Shaping a nanobody against SdhE

The surface that this nanobody covers on the FAD assembly factor SdhE is part helix and part loop. The helices present leucines and a methionine alongside charged side chains, while the loop portion comes mostly from the target's C-terminal tail.

The target sequence is: MDRDTRLKRLRFRAWHRGTKEADLLVGGYFDQLAAGWSDAEIDWFETLLEEQDVDIMAWALGSQPVPPQWQGPMMDRLRQLDYIPVEK

The starting nanobody is: EVQLVESGGGLVQPGRSLTLSCAASGFSIRLALMGWYRQAPGKQRELVAAIQLSRTKYADSVKGRFTISRDNAKNSIYLQMNSLRPEDTALYYCAKAQGVTIDLGLGGPAAYWGQGTQVTVSS

Co-folded model of the target and the binder:
Amino acid sequence: MDRDTRLKRLRFRAWHRGTKEADLLVGGYFDQLAAGWSDAEIDWFETLLEEQDVDIMAWALGSQPVPPQWQGPMMDRLRQLDYIPVEK
Amino acid sequence: EVQLVESGGGLVQPGRSLTLSCAASGFSIRLALMGWYRQAPGKQRELVAAIQLSRTKYADSVKGRFTISRDNAKNSIYLQMNSLRPEDTALYYCAKAQGVTIDLGLGGPAAYWGQGTQVTVSS
């Protein structure tokens, strides 16, 4: 699967989490940052999407500590919360 | 451009109420860690109340009297201040935190501040 097709599928998954809050966080993160990701960073994000949204949100919003396997620069960026689009 | 605009301050007698508003633009407040801070003359700025999603935190001095709330549709937060006391006199600031902290305090550098709205409680 080429990179462009892979990213299009990941974008669909990122924006279809099932709650407005998870869509905005995960989808907004993807839309702001994914164009600059390396293959390893794409792999990291794709694997993160296999976790449950309640866990992803708890880590990103700081209501639970980040597990060691998810710690790192990608998670640090997710926790900045500066990529959330303005709603209409 | 991120902007925070506070309003609703004024001069009130002790025991009265005020509602402060903070209109945000340039970002969504829905997931943001937002707070009200205050600074009285000669004192350090202190957290009054913070909100993120359904989580709230209050300074001990205002618990039971002040209520923070968020209106996602208006992209705004509010501070309802009841039973005001002279020691509540301060310049009140709306703030958006950089990232998150579990204690909702000043963890990390604050990203943005408003210019503040003055609340004066005097007989």

Every complex described here is a computed model, and every binding outcome is a prediction drawn from such models rather than a measurement. Each variant makes one change to the incumbent, the best design so far, in one of the binding loops CDR1, CDR2 and CDR3.

What does R30L do, given that the binder's Arg30, in CDR1, forms salt bridges with the target's Glu21 and Glu87 but also lies against the similarly charged Lys20? The variant is predicted to bind far more weakly, and the starting design stays. No reliable placement on the target emerges, so we can only infer that the salt bridges are worth more than relief from the repulsion.

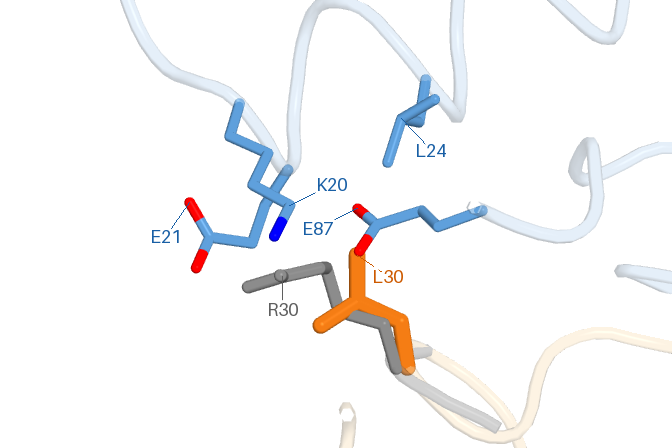
R30L is shown with the old side chain in gray, the new one in orange, and the target's Lys20, Glu21, Leu24 and Glu87 in blue. These views use one predicted model apiece and draw its polar contacts as dashes; the text counts only contacts that most of the models share.

Phe27, also in CDR1, only grazes the target's Val86. How does F27M fare? It is predicted to bind more tightly and becomes the incumbent. Met27 rests against the target's Asp82, and hydrogen bonds appear from the binder's Ser28 backbone and Lys96 to the target's backbone at Ile84 and Gln80, respectively. Packing is gained at the target's Gly62, though some is lost at Glu21, Leu61 and Ser63. A flexible side chain may let the loop settle closer to the tail than a rigid ring does.

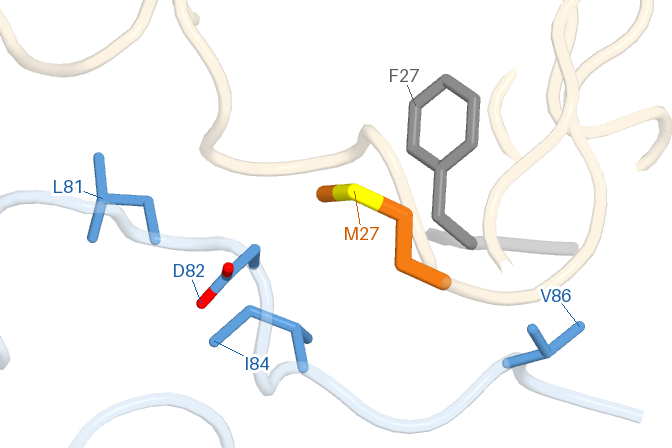
F27M is shown with the target's Leu81, Asp82, Ile84 and Val86.

With Met27 in place, Arg30 still pairs with the target's Glu21 and Glu87, close to Lys20. What does R30L do in this setting? Again the variant is predicted to bind far more weakly, and it is dropped. Leu30 makes only glancing contact with the target's Leu24, and its inability to pair with the glutamates is the likely cost.

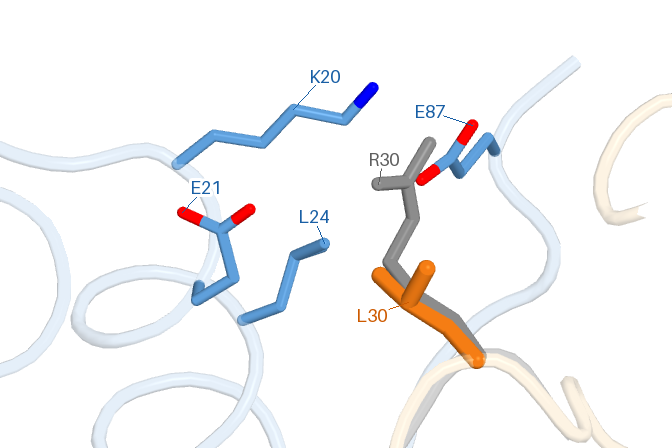
R30L is shown among the target's Lys20, Glu21, Leu24 and Glu87.

And T101L, which replaces a CDR3 threonine that just brushes the target's Gly62? This variant is predicted to bind much more weakly, so Thr101 remains. Leu101 finds no lasting partner, although the binder's Leu53 regains contact with the target's Leu61. These contacts do not explain so large a loss.

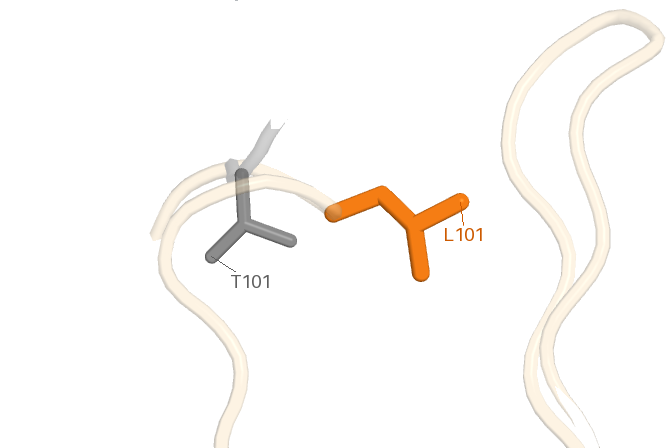
T101L is shown with no target residue near enough to draw.

The binder's Met27 lies against the target's Asp82. What happens when M27Y puts a ring with a hydroxyl there? The design is predicted to bind far more weakly, and methionine stays. Tyr27 skims the target's Leu81, Asp82, Ile84 and Val86 without settling on any. Since methionine also outdoes phenylalanine, this spot appears to suit a slim, flexible chain better than an aromatic ring.

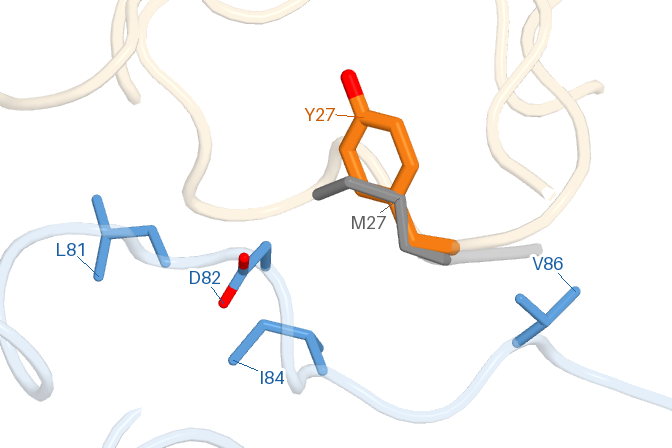
M27Y is shown beside the target's Leu81, Asp82, Ile84 and Val86.

Next door in CDR1, Ser28 sits against the target's Ile84, and their backbones share a hydrogen bond. What follows when S28G removes the side chain? The variant is predicted to bind more tightly, and the incumbent now carries F27M+S28G. Gly28 gives up the packing but keeps the hydrogen bond. Glycine allows backbone angles that other residues find costly, so it may make that bond with less strain.

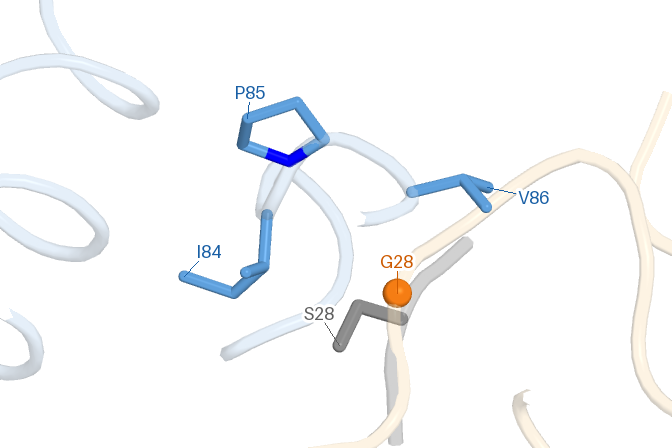
S28G is shown with the target's Ile84, Pro85 and Val86.

Leu31 of CDR1 nestles among the target's Glu21, Leu25 and Ile84. Does the extra bulk of L31F matter? The variant is predicted to bind about as tightly as the incumbent, which keeps its leucine. Phe31 holds the same partners and also reaches the target's Met57 and Leu61. This largely hydrophobic patch seems to have room for a ring, but touching more of it brings no evident benefit.

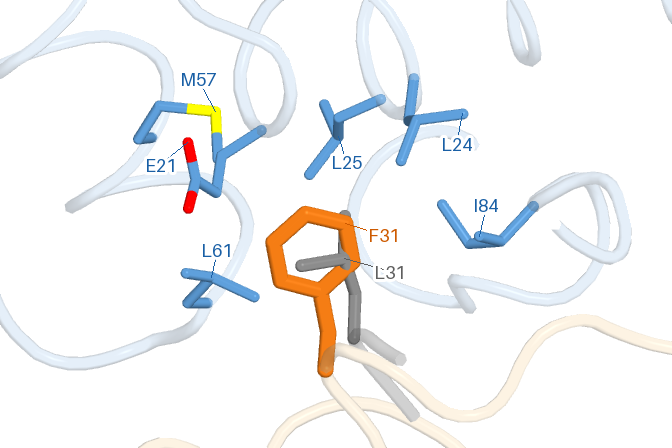
L31F is shown among the target's Glu21, Leu24, Leu25, Met57, Leu61 and Ile84.

What about Q98T, which shortens a CDR3 residue in faint contact with the target's Gln80? It is predicted to bind more weakly and is set aside. Thr98 sits more firmly against Gln80, and the binder's Arg30 gains packing with the target's Glu21, so the contacts do not account for the loss. Threonine branches close to the backbone, which might suit the loop less well.

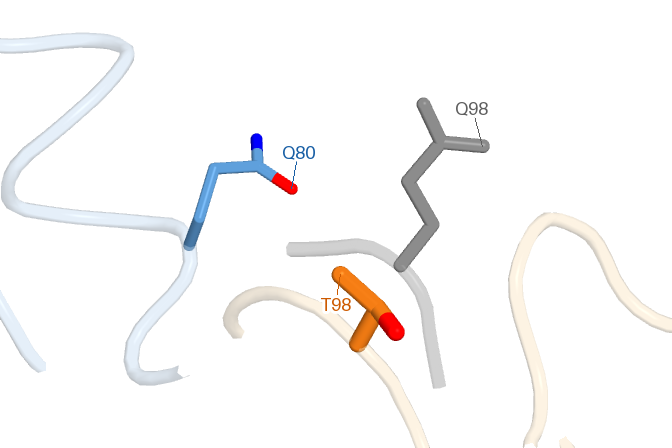
Q98T is shown next to the target's Gln80.

Asp103, farther along CDR3, has no consistent contact with the target. Does removing its charge with D103Q make a difference? Predicted binding is essentially unchanged, and the incumbent stands. Gln103 is likewise without a partner, and the binder's Val100 loses its contact with the target's Leu81 at no apparent cost. The charge here probably contributes little.

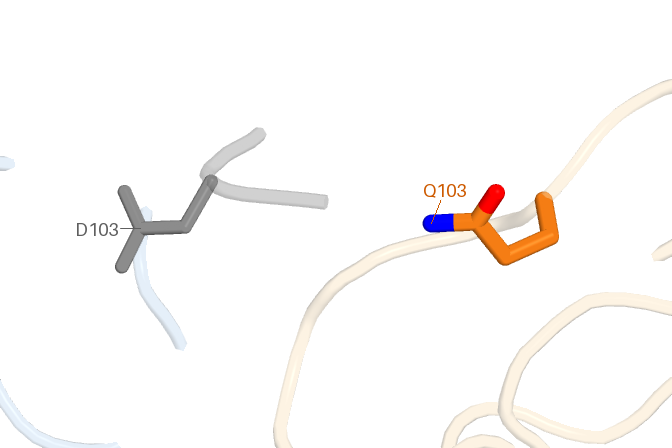
D103Q is shown with the old binder laid onto the new pose and no target residue near enough to draw.

How does D103P compare, restricting the backbone at that same unengaged aspartate? It is predicted to bind about as tightly as the incumbent, so Asp103 stays. Pro103 makes no stable contact either, while the binder's Arg30 picks up packing against the target's Glu21. The position seems tolerant because it lies outside the interface.

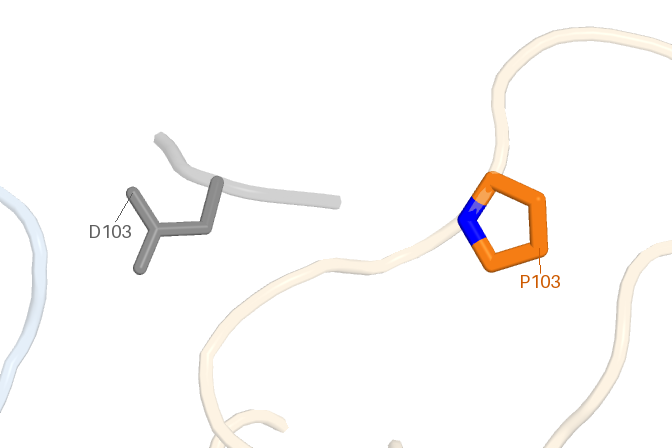
D103P is shown with the old binder overlaid on the new pose and no target residue within drawing range.

The binder's Gly28 holds the target's Ile84 backbone to backbone. What comes of adding an acidic side chain with G28D? The variant is predicted to bind far more weakly, and glycine is retained. The model cannot place this binder with confidence. Aspartate may crowd the tail or restrict the loop, and its charge could add to the trouble.

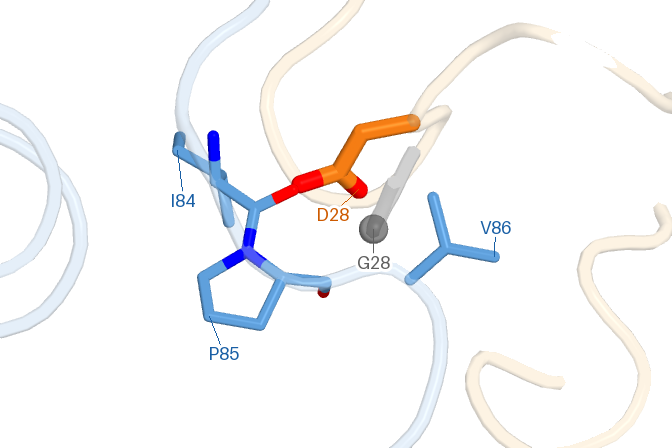
G28D is shown with the target's Ile84, Pro85 and Val86.

In the incumbent, Arg30 lies against the target's Lys20 and Glu87 and forms salt bridges with Glu21 and Glu87. What does an aromatic ring do here, in R30F? This variant is predicted to bind more weakly, and arginine stays. Phe30 leans on the target's Glu21 and Leu24 but cannot form salt bridges. As with leucine, hydrophobic contact seems an inadequate substitute for charge pairing.

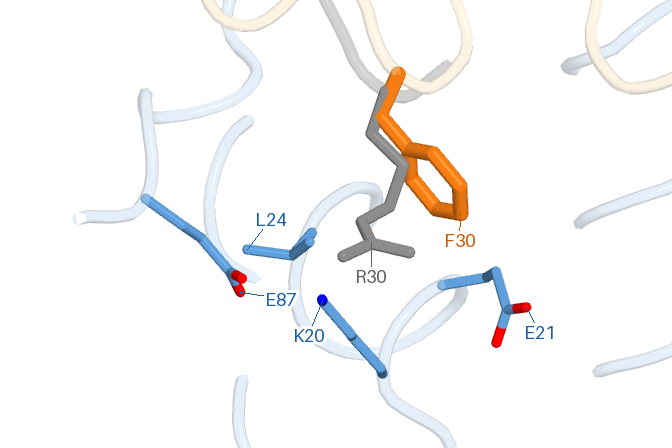
R30F is shown with the target's Lys20, Glu21, Leu24 and Glu87.

Over in CDR2, Gln52 lightly touches the target's Leu61 and Leu81. Where does Q52R lead? The design is predicted to bind more tightly, making F27M+S28G+Q52R the incumbent. Arg52 touches the same leucines just as lightly, so its own contacts offer no explanation. Elsewhere, the binder's Arg30 settles against the target's Glu21 and Leu24 and loses its close charge encounter with Lys20, while the binder's Leu31 reaches the target's Met57. The binder's Lys96 loses its hydrogen bond to the target's Gln80, and its Val100 slips off the target's Leu81. The gain may come from a small shift that seats CDR1 better.

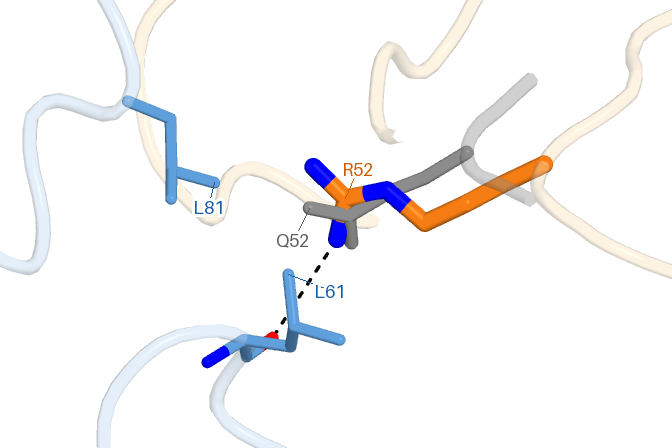
Q52R is shown with the target's Leu61 and Leu81.

The binder's Leu31 now sits among the target's Glu21, Leu25, Met57 and Ile84. With one acidic neighbour and the rest hydrophobic, how does L31R turn out? It is predicted to bind much more weakly and is not kept. No dependable arrangement of the complex emerges. Since leucine and phenylalanine both fit, burying a charge here probably costs more than pairing with Glu21 could repay.

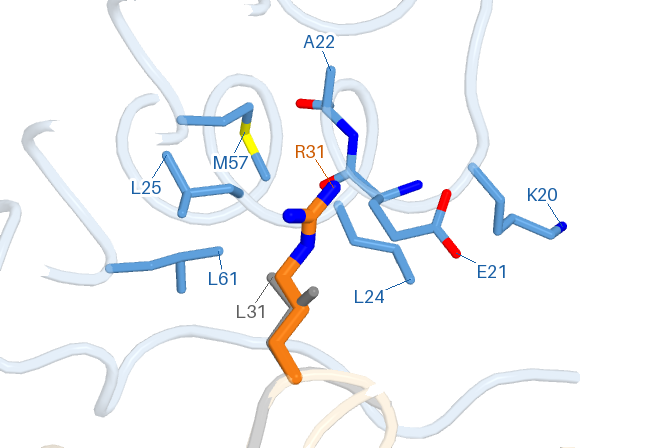
L31R is shown laid onto the earlier design's pose, with the target's Lys20, Glu21, Ala22, Leu24, Leu25, Met57 and Leu61.

What if the binder's Gly28, still hydrogen-bonded to the backbone of the target's Ile84, takes a neutral side chain through G28N? The variant is predicted to bind far more weakly, leaving the incumbent in place. Its position on the target is uncertain, as with aspartate. Charge alone therefore seems an unlikely cause, and the order of glycine, then serine, then these larger residues suggests a shortage of room.

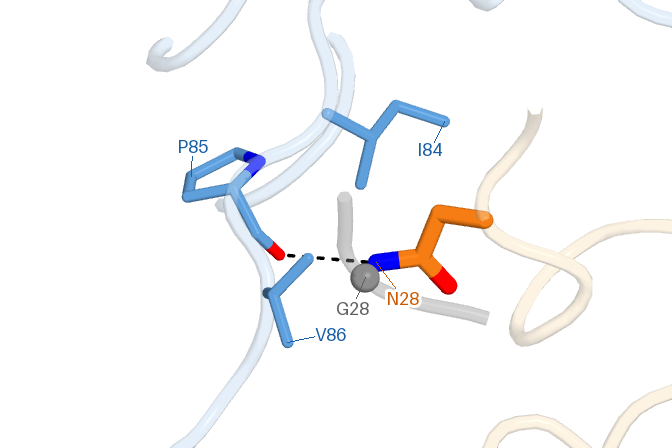
G28N is shown beside the target's Ile84, Pro85 and Val86.

Gly26 of CDR1 makes only marginal contact with the target's Val86. What is the effect of G26E? The design is predicted to bind more weakly, so Gly26 remains. Glu26 has the same marginal contact, which leaves the cause unclear. Reduced backbone freedom is one possibility, and added negative charge near a tail that has its own acidic residues is another.

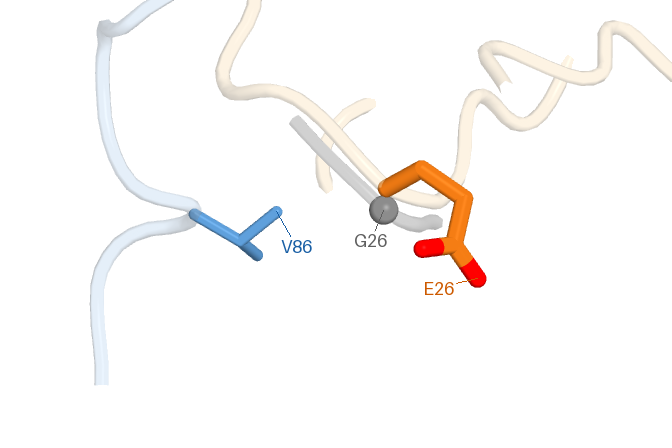
G26E is shown with the target's Val86.

In CDR3, the backbone of Gly99 forms a hydrogen bond with that of the target's Gln80. What does G99M bring? The variant is predicted to bind far more weakly, and glycine stays. Met99 lies against the target's Asp76, and its backbone bond to Gln80 is gone. The binder's Lys96 and Val100 gain hydrogen bonds to the target's Gln80 and Arg79, respectively. Its Arg30, however, loses the salt bridge to the target's Glu21 and its packing with Glu21 and Leu24, and again comes near the charge of Lys20. A side chain here seems to shift the binder enough to disturb CDR1.

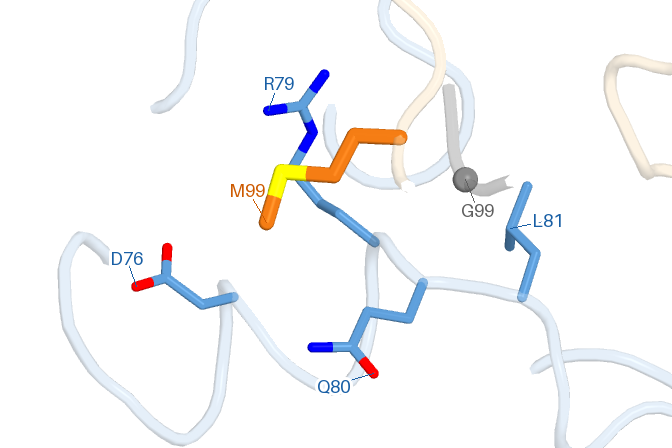
G99M is shown with the target's Asp76, Arg79, Gln80 and Leu81.

The best design overall is F27M+S28G+Q52R, which is predicted to bind far more tightly than the starting nanobody. Its interface is modelled with moderate confidence.

Its sequence is: EVQLVESGGGLVQPGRSLTLSCAASGMGIRLALMGWYRQAPGKQRELVAAIRLSRTKYADSVKGRFTISRDNAKNSIYLQMNSLRPEDTALYYCAKAQGVTIDLGLGGPAAYWGQGTQVTVSS

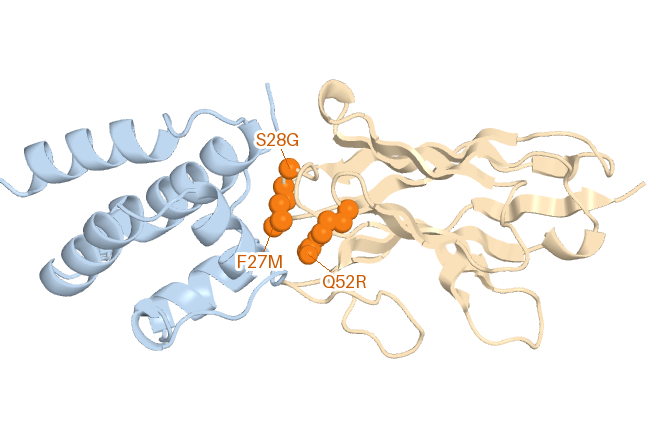
The whole final complex is shown with the target in pale blue, the binder in pale orange, and the side chains that differ from the start as orange spheres.

So what does SdhE want from a binder? The predictions favor a CDR1 with flexible methionine at 27 against the target's Asp82, and glycine at 28 for backbone pairing with the target's Ile84. They favor arginine at 30 to pair with the target's Glu21 and Glu87, and leucine or phenylalanine at 31 on the patch formed by the target's Leu25, Met57 and Ile84. In CDR2 they prefer arginine to glutamine at 52, perhaps for an indirect effect. In CDR3 they favor glycine at 99, bonded to the target's Gln80 backbone, with Gln98 and Thr101 retained, while position 103 accepts both replacements tried. The binder's Val100 rests on the target's Leu61, Gly62 and Arg79, and its framework Asn75 on the target's Val86, though neither position is tested.

The predictions argue against aromatic rings at 27, side chains in place of the glycines at 26, 28 and 99, hydrophobic replacements at 30, and a positive charge at 31. Added contacts alone are a poor guide here, and the modelled interface does best when close backbone pairing and matched charges are kept together.